Q: One lysine stands out on this target, because five side chains of a small helical binder crowd around it. The target is a toxin from an Alphaproteobacteria bacterium, possibly a single domain of it.
Target sequence: MTKFNVIVSPRAKRDLKDIYAYTLQSWGEKKADSYLSNIKTSFLQLLDNPKIGRERLDVQSNLRSLHVEKHVIFYKINDSVIYVLGVLHCRMDVMNYFPSSRE
Starting binder sequence: SKRKLRSVLEFFDIGFGVDPDSGLTDEQIAEIHKKYSAKVIKFVKENPNASVGRSEYFVLEVFEEVHKEMERVKKENQQ

The predicted pose of the binder on its target:
Amino acid sequence: MTKFNVIVSPRAKRDLKDIYAYTLQSWGEKKADSYLSNIKTSFLQLLDNPKIGRERLDVQSNLRSLHVEKHVIFYKINDSVIYVLGVLHCRMDVMNYFPSSRE
Amino acid sequence: SKRKLRSVLEFFDIGFGVDPDSGLTDEQIAEIHKKYSAKVIKFVKENPNASVGRSEYFVLEVFEEVHKEMERVKKENQQ
């Protein structure tokens, strides 16, 4: 039985807080709640099937991505741990977020 | 509501993940989990009109505190 843990990086926590705040201000509480609920559902999907996200070797080694709403969850798998590195809007230039000299 | 509390605590547990190589013992992890889950429960009970999403937003703030506590305990273990 493979049991995974999710670890949300400080950057990813900030991303989630920003998403909620922006959605709340722009579209109201119901939409902001739904958005965070969909992200929570995506984390549950990762716990159940960590390789569901697309490999992003074009960005960084061992990086995977999973779309949710207008955002993309970027994560890595190491043993039984899922490291969520960021949650970026799908229109952002991902290469500016993941510099090649850092992992 | 009990349904709200369950949903918020599920979110806390999903994001509470601890690196197996953290240097923390199971007892230390359980103590930290107990301390901060109690803080989440208190928030939910004290804010009955807050939405599930607002309460889960609070959980994100709690994770910042959890991170600091885990780093402190890691340093103590290394002494």
Which lysine is it, and what holds the rest of the interface together?

A: It is the target's Lys40. In the starting design, the binder's Ser7 hydrogen-bonds to it, Glu10 and Glu56 form salt bridges with it (attractions between opposite charges), and Phe11 and Ile14 pack against it. Further along, the binder's third helix lies over the target's Lys13, Leu16, Lys17 and Tyr20, while a binder loop reaches Glu29 and Asp33. The structures are modelled, and every call of stronger or weaker binding rests on a predicted score for the interface, not on a measurement.

Q: The first step makes two replacements in the binder's helix 3, Tyr57Phe and Leu60Glu. Tyr57 packs on the target's Lys17 and Tyr20, and Leu60 on Leu16 and Lys17. What happens?

A: Predicted affinity falls sharply, so the working design stays as it is. Neither new side chain has a placement the model is sure of. A likely factor is that Glu60 puts a charge where a nonpolar side chain had covered Leu16, though the two replacements can't be separated.

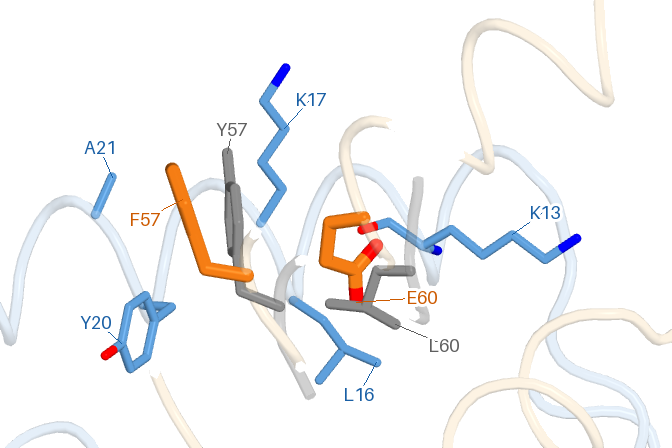
Close-up of the binder's Leu60Glu and Tyr57Phe near the target's Lys13, Leu16, Lys17, Tyr20 and Ala21, with old side chains gray, new ones orange and target residues blue. Throughout, dashed lines are the polar contacts of just the one model drawn; some don't hold up in repeat predictions, and the text doesn't count them.

Q: The next step pairs Ser51Ala, in the loop, with Glu64Tyr, in helix 3. Ser51 hydrogen-bonds to the target's Glu29 and Asp33, and Glu64 has a salt bridge with Lys17. Does the interface tolerate this?

A: No, the variant is expected to be a much weaker binder and is not carried forward. The model can't place Ala51 or Tyr64 with confidence. Both lose something plain: alanine has no hydroxyl to hydrogen-bond with, and tyrosine lacks glutamate's negative charge.

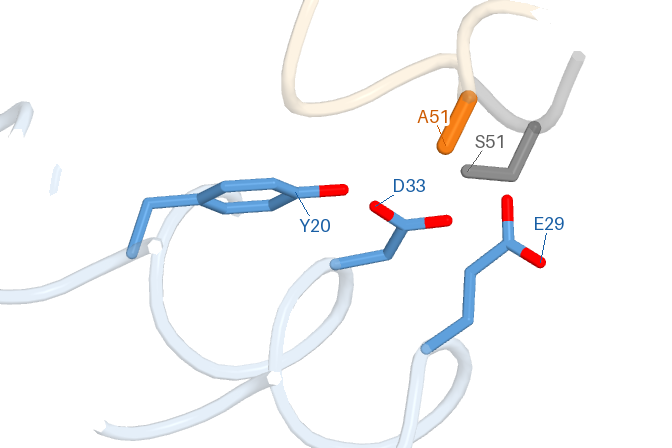
Close-up of the binder's Ser51Ala beside the target's Tyr20, Glu29 and Asp33.

Q: Now to Lys40 itself, with Ser7Ala in helix 1 and Glu56Arg in helix 3. Ser7 hydrogen-bonds to this lysine, partly through its backbone, and Glu56 forms a salt bridge with it. How does the pair do?

A: It is a poorer predicted binder, by a clear but not drastic margin, and the working design stands. Ala7 has no lasting contact. Arg56 packs on the target's Leu36, and Phe63 gains a backbone hydrogen bond to Lys13. The probable cost is at position 56, where a positive charge now sits close to Lys40's own.

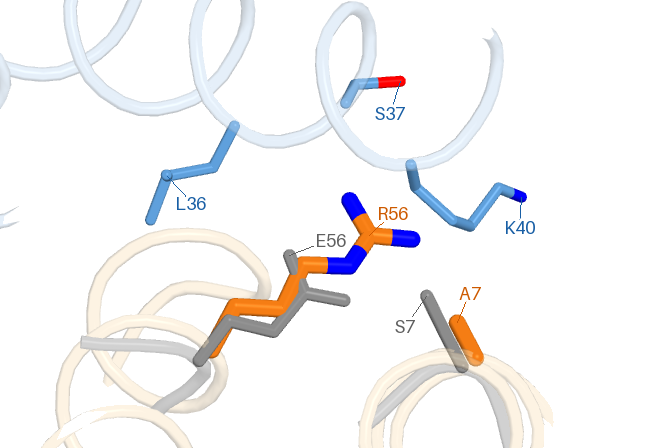
Close-up of the binder's Glu56Arg and Ser7Ala around the target's Leu36, Ser37 and Lys40.

Q: This step makes two replacements in helix 3, Arg54Glu and Glu64Asn. Arg54 hydrogen-bonds to the target's Tyr20 through its backbone, and Glu64 still pairs with Lys17. What do the predictions say?

A: Computed binding goes down by a large amount, and neither replacement is kept. Both new residues lack a dependable position. Asn64 is neutral, so it can't form Glu64's salt bridge with Lys17, which may be part of the loss. Arg54's share is unclear, since its listed contact comes from the backbone.

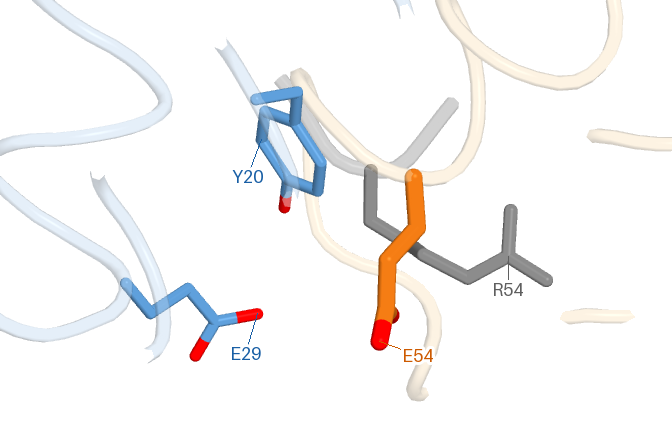
Close-up of the binder's Arg54Glu near the target's Tyr20 and Glu29.

Q: Suppose the step is Glu10Leu in helix 1 with Glu64Asp in helix 3. Glu10 has a salt bridge with the target's Lys40, Glu64 one with Lys17. Is either charge missed?

A: Predicted affinity holds about level, so the working design is unchanged. Leu10 makes no steady contact, and Ser7 loses its backbone hydrogen bond to Lys40. Asp64 keeps the salt bridge with Lys17, as its matching negative charge would suggest.

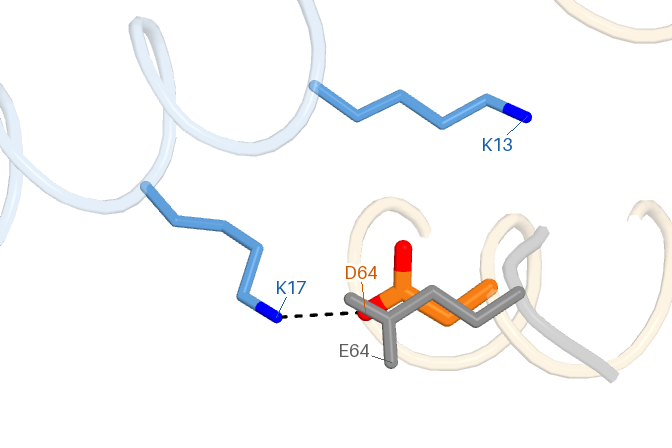
Close-up of the binder's Glu64Asp near the target's Lys13 and Lys17.

Q: Next come Ser51Gln in the loop and Gly53Lys at the start of helix 3. Ser51 hydrogen-bonds to the target's Glu29 and Asp33, while Gly53 only grazes Tyr20, Asp33 and Leu36. Can longer side chains fit?

A: They are expected to hurt badly, and both are dropped. The model commits to no position for either one. Glutamine can still hydrogen-bond, so size is the likelier problem: both side chains are much larger than those they replace.

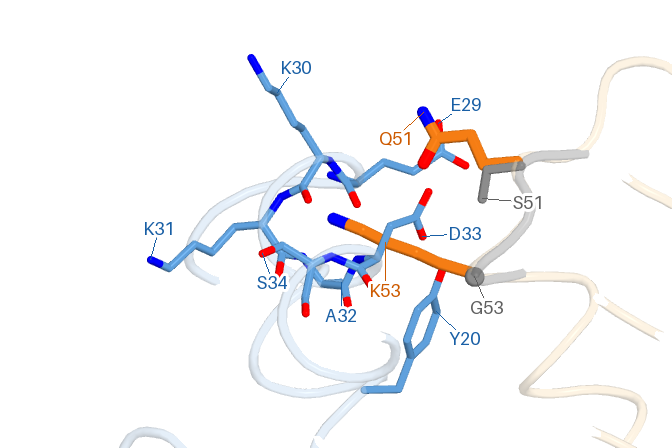
Close-up of the binder's Gly53Lys and Ser51Gln, laid onto the earlier design's pose, near the target's Tyr20, Glu29, Lys30, Lys31, Ala32, Asp33 and Ser34.

Q: This step combines Gly17Gln, in the loop after helix 1, with His67Asp, late in helix 3. Gly17 pairs backbone to backbone with the target's Val6, and His67 has no steady contact. What changes?

A: The variant is a better predicted binder, and both replacements enter the working design. Gln17 packs on Val6 in place of the backbone bond, and Asp67 lightly touches Pro10 and Lys13. Pro20 loses its packing on Val81. Asp67's negative charge near Lys13 may help, but the gain belongs to the pair.

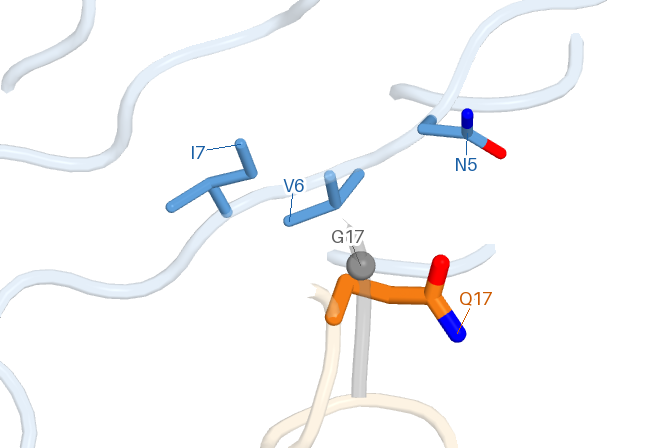
Close-up of the binder's Gly17Gln beside the target's Asn5, Val6 and Ile7.

Q: From that design, the step is Glu10His in helix 1 and Leu60Ile in helix 3. Glu10 packs on the target's Lys40 and pairs with its charge, and Leu60 packs on Lys13, Leu16 and Lys17. Is isoleucine close enough to leucine?

A: Apparently not in this pairing: computed binding drops a long way, and the working design is kept. Neither His10 nor Ile60 settles into a trusted position. Isoleucine is as nonpolar as leucine but differently shaped, so fit at position 60 may matter, though His10 could share the blame.

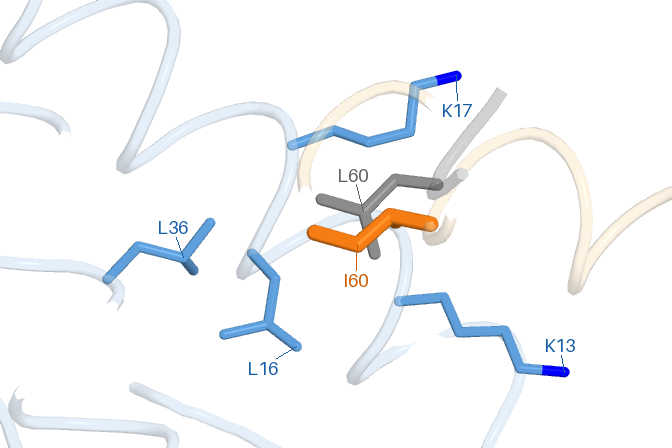
Close-up of the binder's Leu60Ile near the target's Lys13, Leu16, Lys17 and Leu36.

Q: Staying in helix 3, the step is Leu60Arg with Glu64Met. Leu60 packs on the target's Lys13, Leu16 and Lys17, and Glu64 has its salt bridge with Lys17. How does that fare?

A: It is expected to be a far weaker binder, and it goes no further. The model is unsure of both new side chains. Charge offers a simple reading: arginine adds a positive charge near two lysines, and methionine removes a negative one.

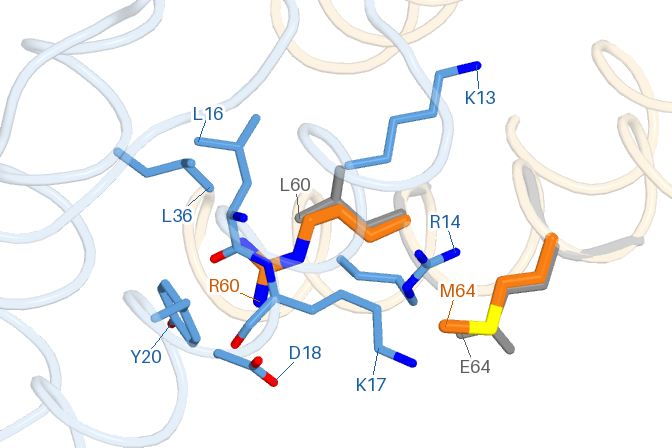
Close-up of the binder's Leu60Arg and Glu64Met, laid onto the earlier design's pose, near the target's Lys13, Arg14, Leu16, Lys17, Asp18, Tyr20 and Leu36.

Q: Ser7Ala returns, now with His33Tyr in helix 2. Ser7 hydrogen-bonds to the target's Lys40, partly through its backbone, and His33 touches nothing steadily. What is the result?

A: Predicted affinity rises, and both replacements are carried forward. Ala7 keeps the backbone hydrogen bond to Lys40, and Tyr33 still has no steady contact. The contacts don't explain the gain, but Ser7's hydroxyl looks dispensable in this setting.

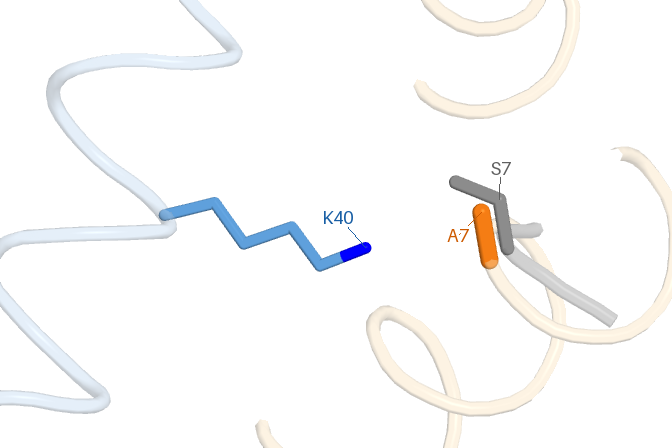
Close-up of the binder's Ser7Ala beside the target's Lys40.

Q: Another helix 3 pair follows, Leu60Phe and Glu64Arg. Leu60 packs on the target's Lys13, Leu16 and Lys17; Glu64 packs on Lys17 and pairs with its charge. Does a larger nonpolar side chain serve?

A: Not in this combination, which is a much poorer predicted binder and is set aside. Phe60 packs on Leu16 and Lys17 but no longer on Lys13. Arg64 has no steady contact, although the binder's Glu61 picks up a salt bridge with Lys17. Arg64 and Lys17 are both positive, which probably counts against the swap.

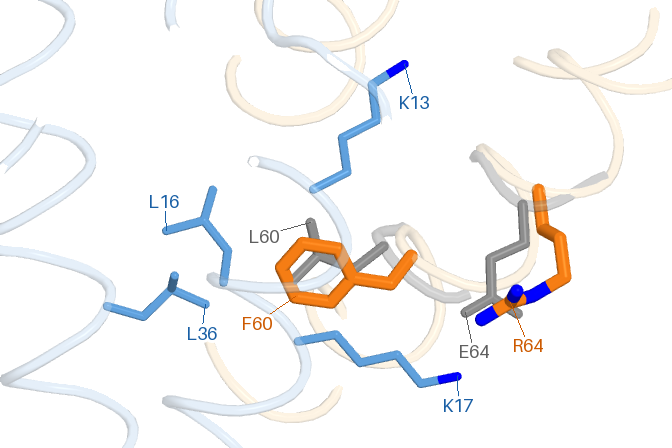
Close-up of the binder's Leu60Phe and Glu64Arg near the target's Lys13, Leu16, Lys17 and Leu36.

Q: Now both residues gained earlier are replaced, through Gln17Trp in the loop and Asp67Ile in helix 3. Gln17 brushes the target's Asn5, Val6 and Ile7. Asp67 packs on Pro10 and has a salt bridge with Lys13. What follows?

A: The pair is expected to hurt severely, so Gln17 and Asp67 stay. No reliable placement emerges for Trp17 or Ile67. Tryptophan is far bulkier than glutamine, and isoleucine can't answer Lys13's charge; either could contribute.

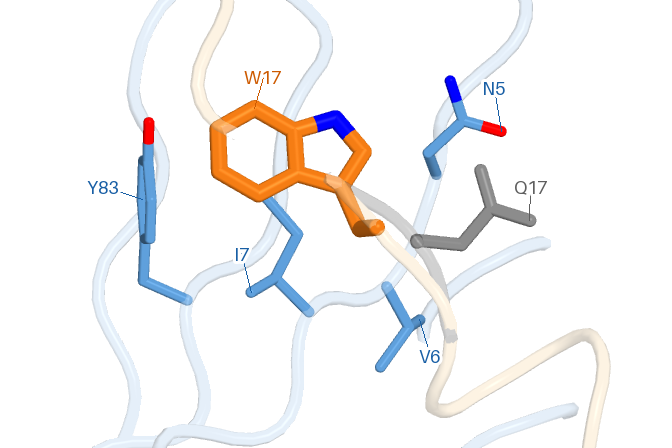
Close-up of the binder's Gln17Trp near the target's Asn5, Val6, Ile7 and Tyr83.

Q: Leu60Phe comes back, this time with Asp67Ser, also in helix 3. Leu60 packs on the target's Lys13, Leu16 and Lys17, and Asp67 pairs with Lys13 and packs on Pro10. Does the new partner change the picture?

A: Computed binding again goes down steeply, and the working design holds. Phe60 packs on Leu16, Lys17 and Leu36, without Lys13, while Ser67 touches nothing steadily. Serine's lack of charge would cost the salt bridge with Lys13, but Phe60 may also be at fault.

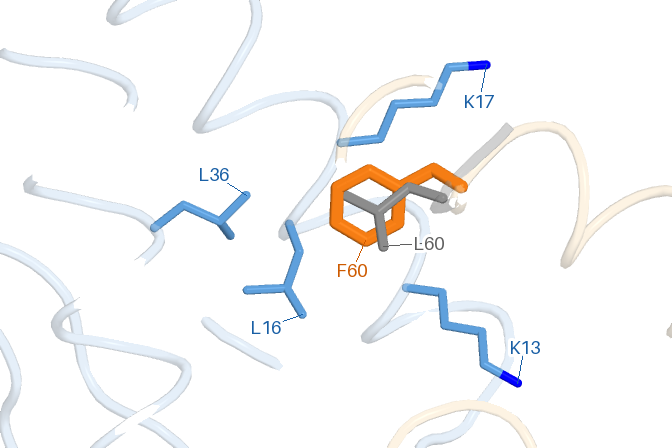
Close-up of the binder's Leu60Phe near the target's Lys13, Leu16, Lys17 and Leu36.

Q: The step here is Phe11Tyr in helix 1 with Ser51Leu in the loop. Phe11 packs on the target's Leu36 and Lys40, and Ser51 hydrogen-bonds to Asp33. What do these two do?

A: Together they make a far poorer predicted binder, and neither is adopted. The model has no firm position for either side chain. Leucine can't replace serine's side-chain hydrogen bond, a plausible part of the loss; the effect of tyrosine's added hydroxyl can't be told apart from it.

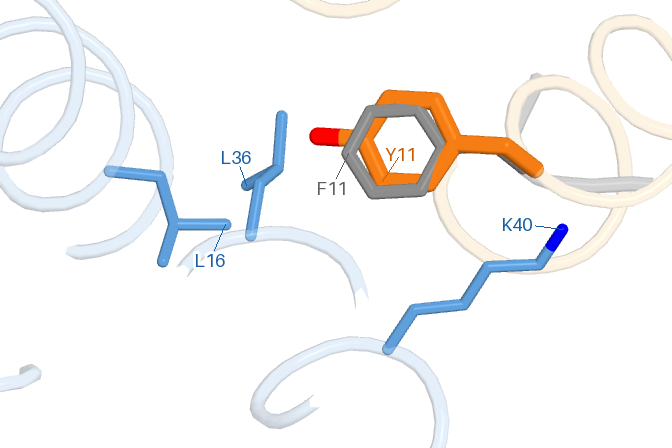
Close-up of the binder's Phe11Tyr, laid onto the earlier design's pose, near the target's Leu16, Leu36 and Lys40.

Q: Consider Glu10Asp in helix 1 with Leu60Asp in helix 3. Glu10 packs on the target's Lys40 and forms a salt bridge with it, and Leu60 covers Lys13, Leu16 and Lys17. Is a shorter acid at 10 compatible with an acid at 60?

A: Predicted affinity falls heavily, and the working design remains. Neither aspartate is placed with confidence. Asp60 gives up leucine's nonpolar surface against Leu16, the likelier weakness, though Asp10 isn't tested alone.

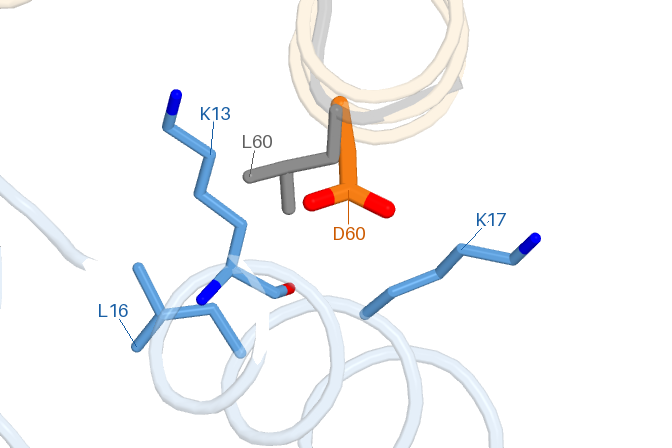
Close-up of the binder's Leu60Asp, laid onto the earlier design's pose, near the target's Lys13, Leu16 and Lys17.

Q: This step takes Ser51His in the loop and Phe63Asp in helix 3. Ser51 hydrogen-bonds to the target's Asp33, and Phe63 packs on Lys13. What is the verdict?

A: The variant is expected to be a much weaker binder, and both replacements are rejected. Their positions are too uncertain to read contacts from. Histidine is much larger than serine, and aspartate lacks phenylalanine's broad nonpolar surface, so either change could be costly.

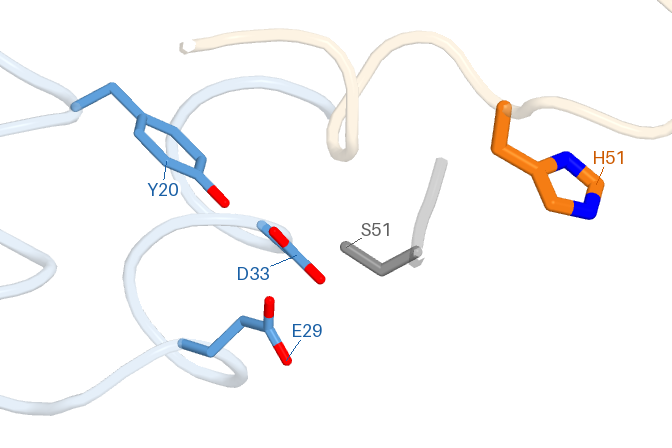
Close-up of the binder's Ser51His, laid onto the earlier design's pose, near the target's Tyr20, Glu29 and Asp33.

Q: Helix 1 now takes Arg6Ala and Gly15Leu. Arg6 has no steady contact, and Gly15 makes a backbone hydrogen bond to the target's Lys13. What does the step bring?

A: The pair is expected to help, and both replacements join the working design. Ala6 still touches nothing steadily, while Leu15 packs on Val8 and Lys13. Leucine gives Val8 a nonpolar partner that glycine could not, a reasonable source of the gain, though Arg6Ala isn't separated from it.

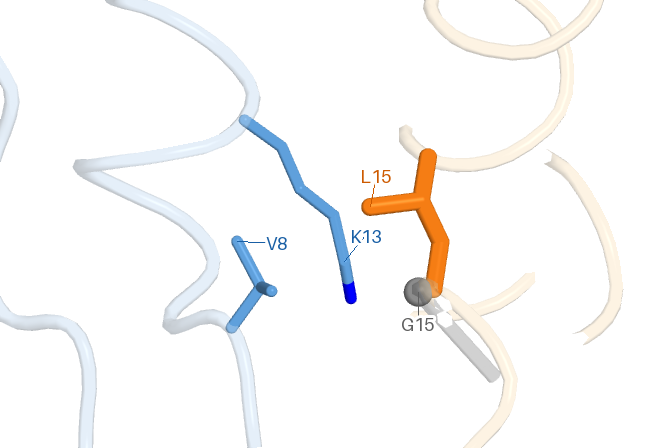
Close-up of the binder's Gly15Leu beside the target's Val8 and Lys13.

Q: Which design comes out best overall?

A: This latest one, with Arg6Ala, Ser7Ala, Gly15Leu, Gly17Gln, His33Tyr and His67Asp. It is a far better predicted binder than the starting design, and its modelled interface is confident.
Final binder sequence: SKRKLAAVLEFFDILFQVDPDSGLTDEQIAEIYKKYSAKVIKFVKENPNASVGRSEYFVLEVFEEVDKEMERVKKENQQ

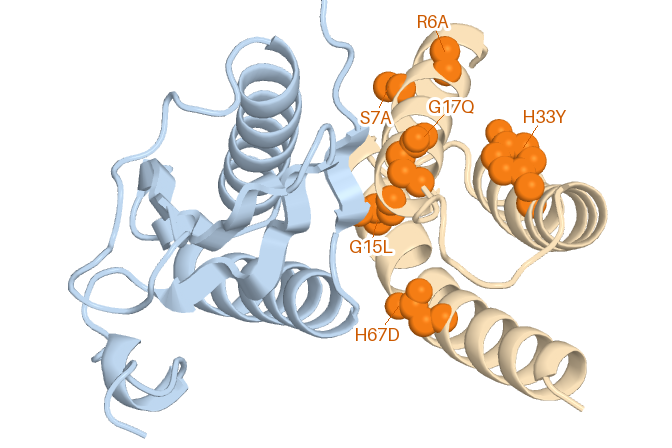
The whole final complex, with the target pale blue, the binder pale orange, and the side chains that differ from the start shown as orange spheres.

Q: What, then, does this target want from a binder?

A: The predictions favor acids facing its lysines. At binder position 64, glutamate or aspartate suits Lys17, while every uncharged or positive replacement comes with a large loss. Aspartate at 67 suits Lys13, and glutamate at 56 suits Lys40, where arginine does worse. Glutamate at 10 also pairs with Lys40, but leucine there, alongside Glu64Asp, costs nothing clear.

Between the charges, the predictions favor nonpolar side chains that fit. Leucine at 60 is the safest choice over Leu16 and its neighboring lysines: acids, arginine, isoleucine and phenylalanine all appear in much weaker variants. Leucine at 15 suits Val8, and phenylalanines at 11 and 63 are best kept. At 51, small, polar serine suits Asp33; alanine, glutamine, leucine and histidine all accompany large losses. Glutamine at 17 is favored over tryptophan.

What to avoid is positive charge near Lys13, Lys17 or Lys40, and bulk at 51 or 53. Since every step pairs two replacements, these lessons are strongest at 51, 60 and 64, where losses recur with different partners, and more tentative elsewhere.